# Nanobody substitutions against the calponin-homology domain of Sickie

The starting nanobody covered a mostly helical surface on the calponin-homology domain of Drosophila melanogaster protein Sickie, where the two ends of the domain presented aromatic and aliphatic side chains among charged ones.

Target sequence: RDYAEIYTDWANYYLERAKSKRKVTDLSADCRDGLLLAEVIEAVTSFKVPDLVKKPKNQQQMFDNVNSCLHVLRSQSVGGLENITTNDICAGRLKAVLALFFALSRFKQ

Starting nanobody: QLQLVESGGGLVQAGGSMRLSCAASRNVELAAMGWHRQAPGKQRELVAKISLIRTSYADSVKGRFTISRDNTKNTVYLQMNSLKVEDTAVYYCAAFLLAEEEDYWGQGTQVTVSS

Here is the predicted structure of the unmutated complex.
Amino acid sequence: RDYAEIYTDWANYYLERAKSKRKVTDLSADCRDGLLLAEVIEAVTSFKVPDLVKKPKNQQQMFDNVNSCLHVLRSQSVGGLENITTNDICAGRLKAVLALFFALSRFKQ
Amino acid sequence: QLQLVESGGGLVQAGGSMRLSCAASRNVELAAMGWHRQAPGKQRELVAKISLIRTSYADSVKGRFTISRDNTKNTVYLQMNSLKVEDTAVYYCAAFLLAEEEDYWGQGTQVTVSS
Repeated sequence: RDYAEIYTDWANYYLERAKSKRKVTDLSADCRDGLLLAEVIEAVTSFKVPDLVKKPKNQQQMFDNVNSCLHVLRSQSVGGLENITTNDICAGRLKAVLALFFALSRFKQ
Repeated sequence: QLQLVESGGGLVQAGGSMRLSCAASRNVELAAMGWHRQAPGKQRELVAKISLIRTSYADSVKGRFTISRDNTKNTVYLQMNSLKVEDTAVYYCAAFLLAEEEDYWGQGTQVTVSS
């Protein structure tokens, strides 16, 4: 089962309905800077991710963006995030990205 | 639980057409749905799939088969045209539900293409 393809289609469904100009083409790579992930979170949940660096120029700025995304989700009681780290997402680790999208899909359900 | 029931299979001459239906027992609008087939002595193979935003096909059926869905009837279709003897197989409907990360399968329907 190609879970990356399935969650890519799921994310793009919500991005299109939110009229985003962004599209997911490589799920784990596209989440690394936190900006596309924040748009997906808002499109799926309506939670706004605050204090994003809109043109991140280094790893720390990308880390801060992803960290803000995970913090919002945890603060809103999205379950299943306890073993997902900001570093894993920033590294583009597919298993962590899929676990994140699984948690989002369960929450949205 | 989700139940999938295939129908529409049977015997058809090569060059003919046939339409398979897969009725789901509940709403599957957000499911990834697909048709697989298994010929005798072969591995089950993906034939066509339909997601929220795209369809895709195995190379062996492109241009001949069309997958579609009617969400008001919770039903997925496979229109098969220009059938070949090598399309003979048991065809299975499958659904993947994201929030459960579980696959569901129908019982299969036999398609036999005679020369």

Numbering runs sequentially along each chain and follows no antibody scheme. All structures were modeled, so every effect on binding is a prediction rather than a measurement. Each candidate was compared with the parent, the best design up to that point.

1. The substitutions were L to H at position 98 and D to G at position 103, both in CDR3. L98 had touched target I6, Y7 and W10, and D103 had formed a salt bridge with target R1. The pair gave a predicted loss. No reliable pose emerged, though removing both a hydrophobic contact and a charge pair was a plausible cause.

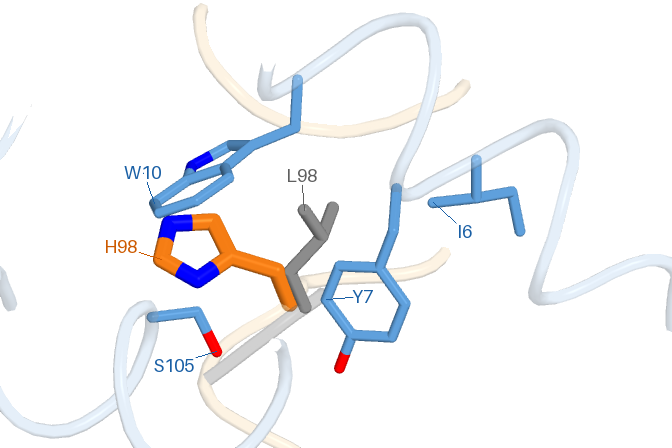
L to H at position 98 is shown with target I6, Y7, W10 and S105 (old side chain gray, new orange, target residues blue). Each close-up shows one of several predicted models, with close polar atoms joined by dashes; some don't hold up in repeat predictions, and the text doesn't count them.

2. F to L at position 96 replaced a CDR3 ring that lay against target R1, Y3 and I6. It was expected to reduce affinity. The binder could not be placed with confidence; leucine may have been too small to cover that patch.

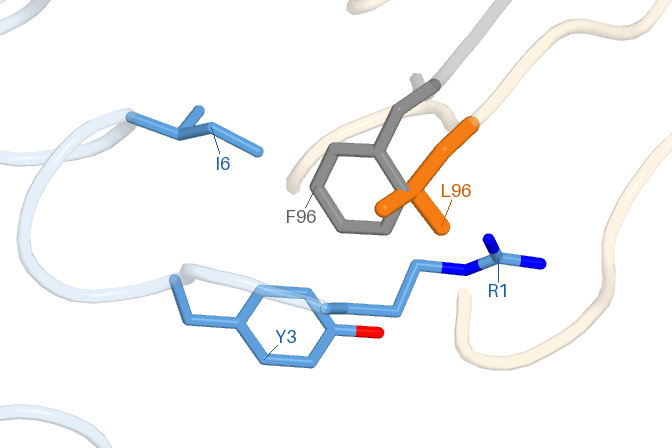
F to L at position 96 is shown with target R1, Y3 and I6.

3. L to A at position 98 and D to Q at position 103 changed the leucine on target I6, Y7 and W10 and the aspartate paired with target R1. Together they were predicted to destabilize the complex. The pose was uncertain, and either lost packing or lost charge could have been responsible.

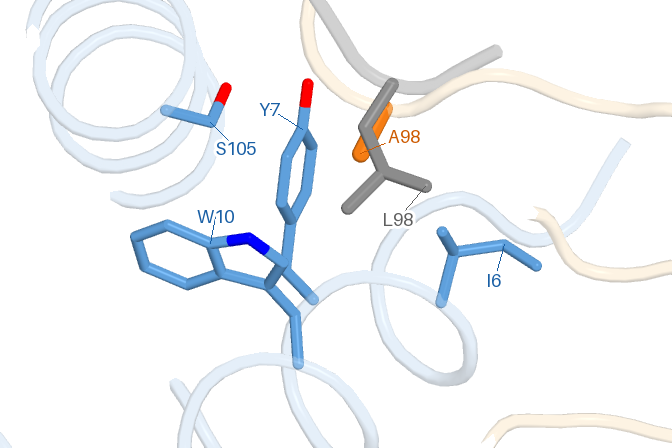
L to A at position 98 appears beside target I6, Y7, W10 and S105.

4. In CDR2, L to F at position 52 came with I to R at position 53. L52 had touched target W10 and Y13, and I53 target D9 and Y13. A predicted gain made this candidate the parent. F52 spanned target D9, W10 and Y13, perhaps suiting that aromatic surface better, while R53 stayed on Y13. The binder also shifted: its L30 moved from target Y13 to I6 and W10, and its L98 left target I6 and Y7.

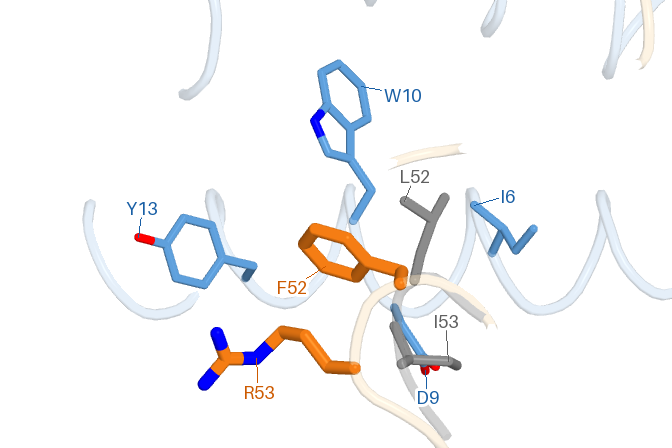
L to F at position 52 and I to R at position 53 appear with target I6, D9, W10 and Y13.

5. A to S at position 99 added a hydroxyl to a CDR3 residue resting on target F102. Predicted affinity was essentially unchanged, and the parent was kept. Serine made the same contact, its hydroxyl apparently adding nothing.

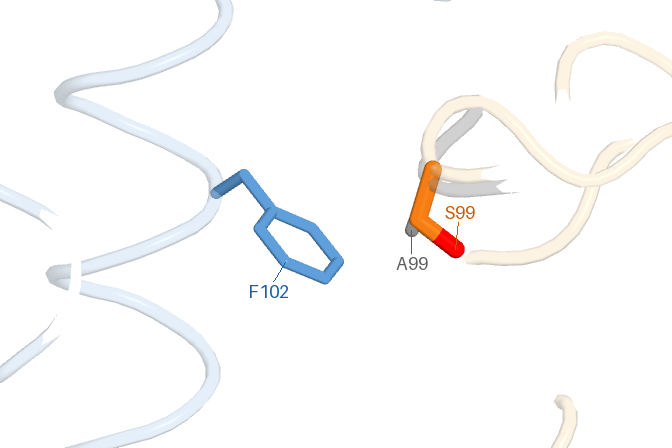
A to S at position 99 is shown with target F102.

6. F to L at position 52 removed the ring from target D9, W10 and Y13 while retaining binder R53. The result was a predicted loss. Although no dependable pose was found, the comparison suggested that phenylalanine had contributed to the gain in candidate 4.

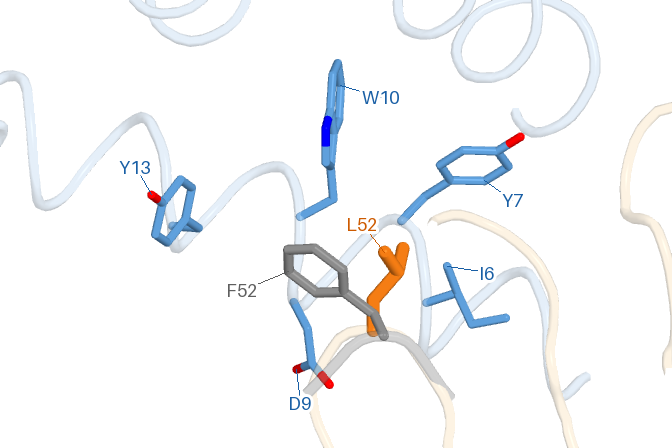
F to L at position 52 appears with target I6, Y7, D9, W10 and Y13.

7. F to W at position 96 enlarged a residue that touched target Y3 and shared a backbone hydrogen bond with it. No appreciable change in affinity was expected, so the parent stayed. Tryptophan kept both interactions, suggesting that either ring served in this pose.

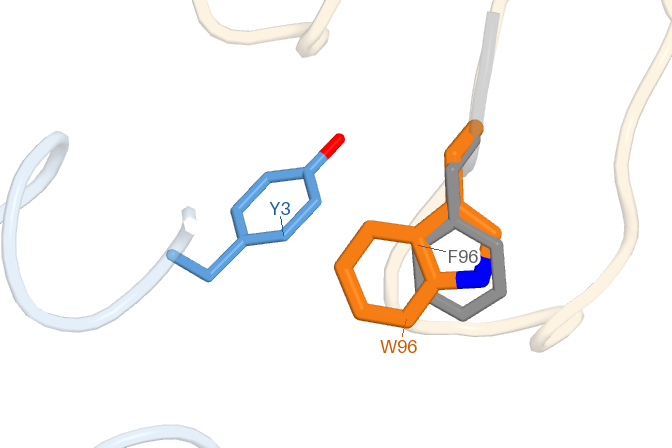
F to W at position 96 is shown with target Y3.

8. This candidate combined L to W at position 30, in CDR1, with L to F at position 98. L30 had contacted target I6 and W10, and L98 target Y3. The pair was predicted to destabilize the complex severely. Crowding by the larger rings was possible, but no trustworthy pose showed it, and neither substitution could be singled out.

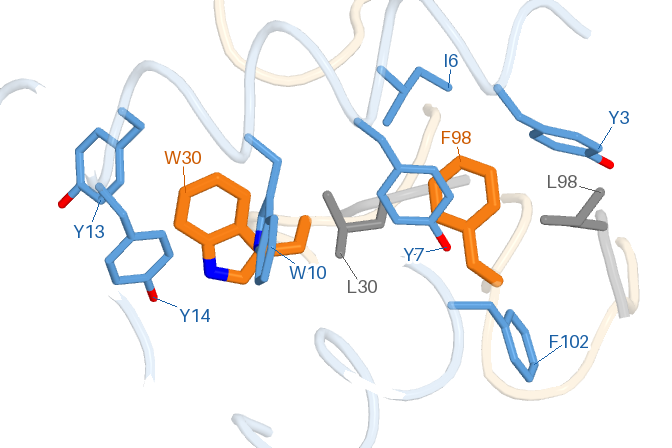
L to W at position 30 and L to F at position 98 appear with target Y3, I6, Y7, W10, Y13, Y14 and F102.

9. L to D at position 30 put a carboxylate in place of the leucine on target I6 and W10. It was expected to enhance affinity greatly and was carried forward. The pose shifted again, with D30 hydrogen-bonding to target W10 and Y14 and forming a salt bridge with target K108. Binder E29 and S51 gained hydrogen bonds to target Y13 and D9, respectively. The target's indole NH, phenolic hydroxyl and lysine amine probably made a good site for an acid, one that leucine could not use.

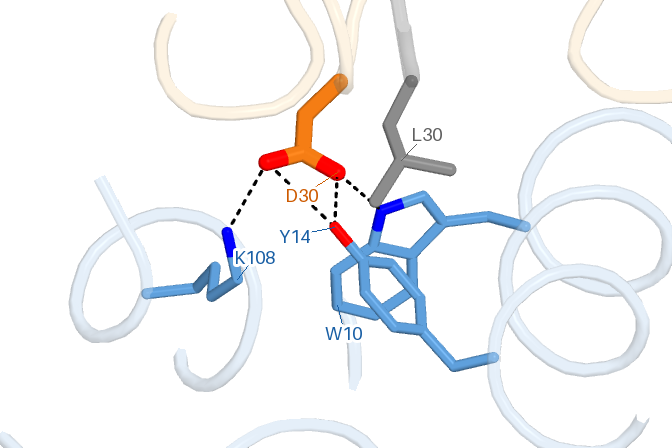
L to D at position 30 is shown with target W10, Y14 and K108.

10. L to P at position 98 altered a residue that now lay on target I6, Y7 and W10, with a backbone hydrogen bond to target S105. A predicted loss followed. Proline kept I6 and Y7 but missed W10, and the backbone bond moved to Y7. Binder D30 also lost its salt bridge to target K108, which may have added to the cost of the reduced packing.

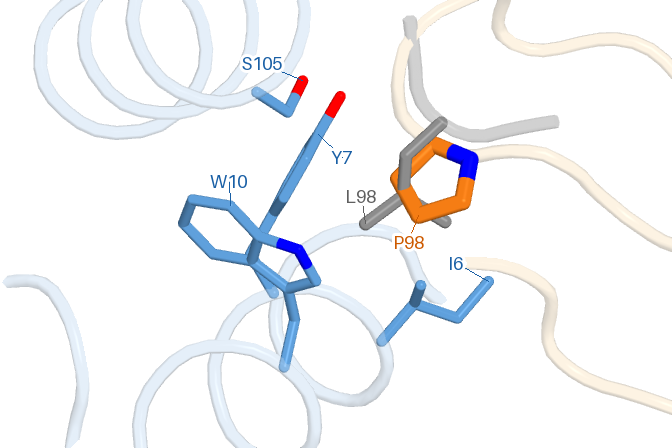
L to P at position 98 appears with target I6, Y7, W10 and S105.

11. F to L at position 52 was made in the D30 parent, where the ring still covered target D9, W10 and Y13. It was expected to reduce affinity sharply. Leucine reached only W10 and Y13, and binder D30 lost its links to target Y14 and K108. The ring therefore seemed to help seat CDR1 as well.

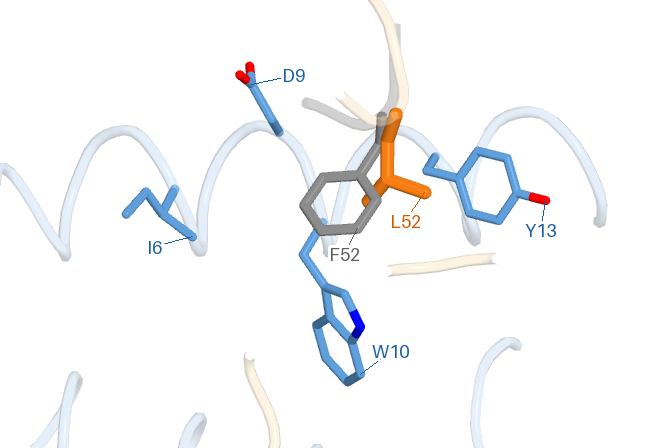
F to L at position 52 is shown with target I6, D9, W10 and Y13.

12. S to A at position 51 accompanied L to F at position 98. S51 had hydrogen-bonded to target D9, and L98 had contacted target I6, Y7, W10 and S105. The predicted loss was large. A51 had no lasting contact, F98 touched only target I6, and binder E101 lost its hydrogen bond to target Y7. The missing hydroxyl, a poorly fitting ring or both could have been at fault.

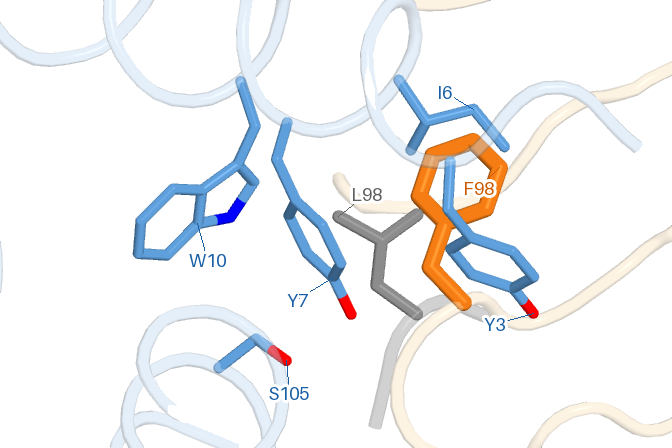
L to F at position 98 appears with target Y3, I6, Y7, W10 and S105.

13. A to V at position 32, in CDR1, was paired with L to P at position 98. A32 had made no persistent contact, whereas L98 had met target I6, Y7, W10 and S105. The combination was predicted to stabilize the complex and became the parent. V32 and F52 both gained contact with target I6, P98 lay on target I6 and Y7, and binder E100 hydrogen-bonded to target Q109. Proline alone had been unfavorable in the same parent, so valine evidently tipped the balance, perhaps by filling space beside I6. Valine was not tried alone.

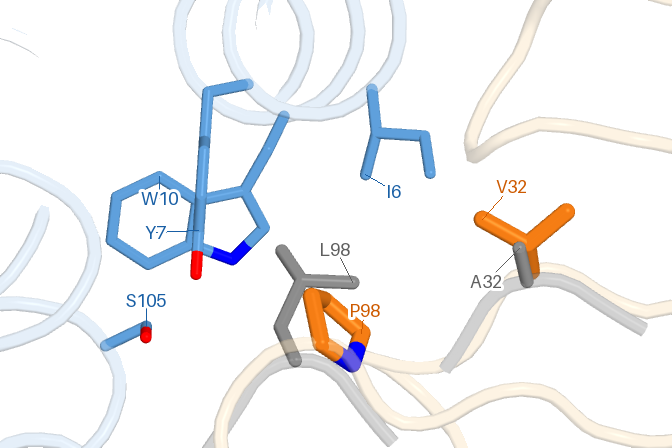
A to V at position 32 and L to P at position 98 appear with target I6, Y7, W10 and S105.

14. D to L at position 30 replaced the acid bonded to target W10, Y14 and K108. This brought a large predicted loss. The binder shifted, laying leucine against target I6, Y7, W10 and S105, while binder E29 parted from target Y13 and R17. Nonpolar packing apparently could not make up for the polar network.

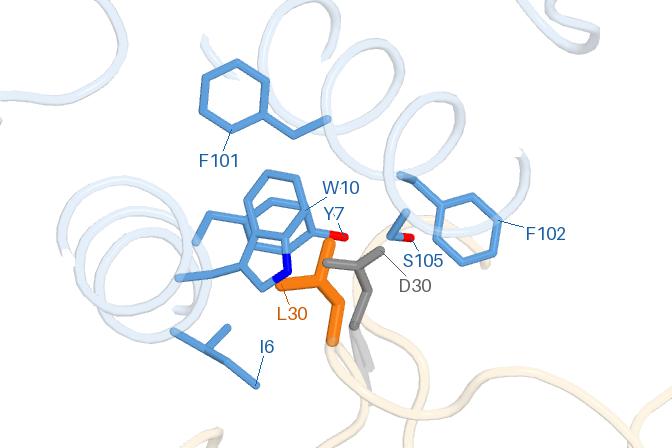
D to L at position 30 is shown with target residues I6, Y7, W10, F101, F102 and S105.

15. E to F at position 101 exchanged a CDR3 acid lying against target F102 for an aromatic ring. It was predicted to destabilize the complex strongly. The ring touched target Y3 and F102, but binder D30 lost its salt bridge to target K108, and binder F52 left target I6. The local contacts did not explain the loss; the bulk may have disturbed the other loops.

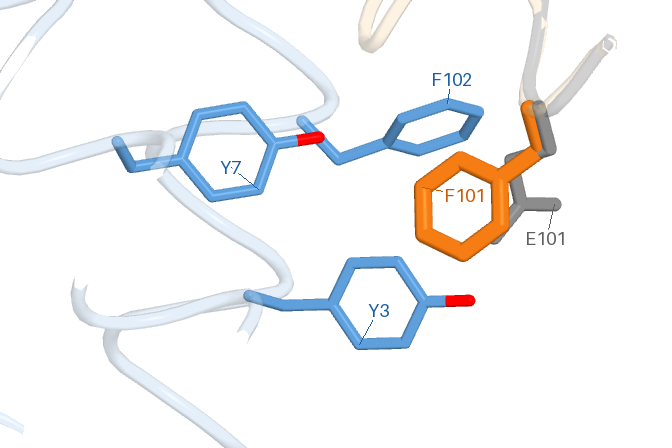
E to F at binder position 101 appears with target Y3, Y7 and F102.

16. S to H at position 51 enlarged the residue that sat against target D9 and hydrogen-bonded to it. The substitution was expected to reduce affinity substantially. Histidine touched target I6 instead, and binder D30 lost its bonds to target W10, Y14 and K108. With candidate 12, this suggested a site suited to a small hydroxyl side chain.

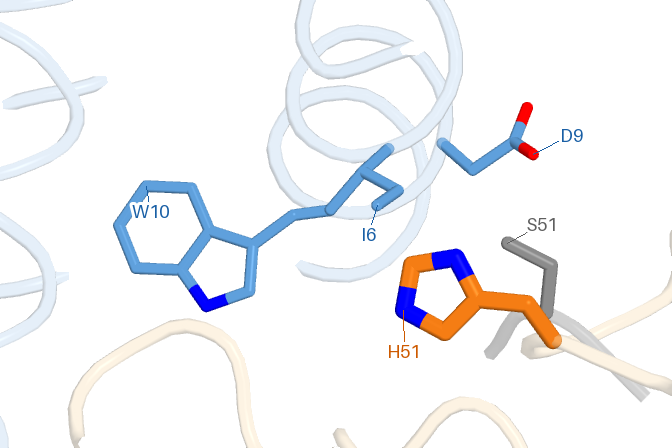
S to H at position 51 is shown with target I6, D9 and W10.

Candidate 13 was the best design overall, with a large predicted gain over the start. It carried L to D at position 30, A to V at position 32, L to F at position 52, I to R at position 53 and L to P at position 98.

Final nanobody: QLQLVESGGGLVQAGGSMRLSCAASRNVEDAVMGWHRQAPGKQRELVAKISFRRTSYADSVKGRFTISRDNTKNTVYLQMNSLKVEDTAVYYCAAFLPAEEEDYWGQGTQVTVSS

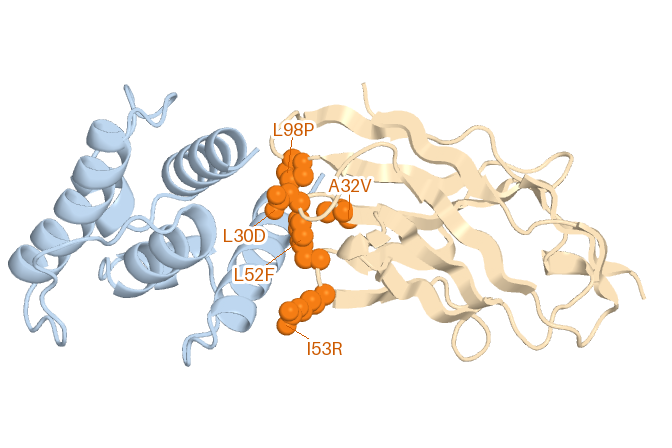
The final complex is shown with the target pale blue, the binder pale orange and the side chains that differ from the start as orange spheres.

The predictions most clearly favored an aspartate at binder position 30, facing target W10, Y14 and K108, and a phenylalanine at 52, spread over target I6, D9, W10 and Y13. They also favored serine at 51 for target D9, an aromatic ring at 96 for target Y3, and valine at 32 for target I6. Position 98 suited a moderately sized nonpolar residue, with proline favored only alongside V32. Complementary charges surrounded this core in the model, although none was tested alone: binder E29 paired with target R17 and K108, R53 with target E16, R54 with target E5 and D9, and D103 with target R1.

The predictions disfavored leucine at binder positions 30, 52 and 96, histidine at 51 and phenylalanine at 101. Histidine, alanine and phenylalanine at 98 also accompanied predicted losses, but only in paired substitutions. Added hydrophobic bulk was no dependable route to a gain, and once D30 was in place, most predicted losses came with disruption of its polar bonds.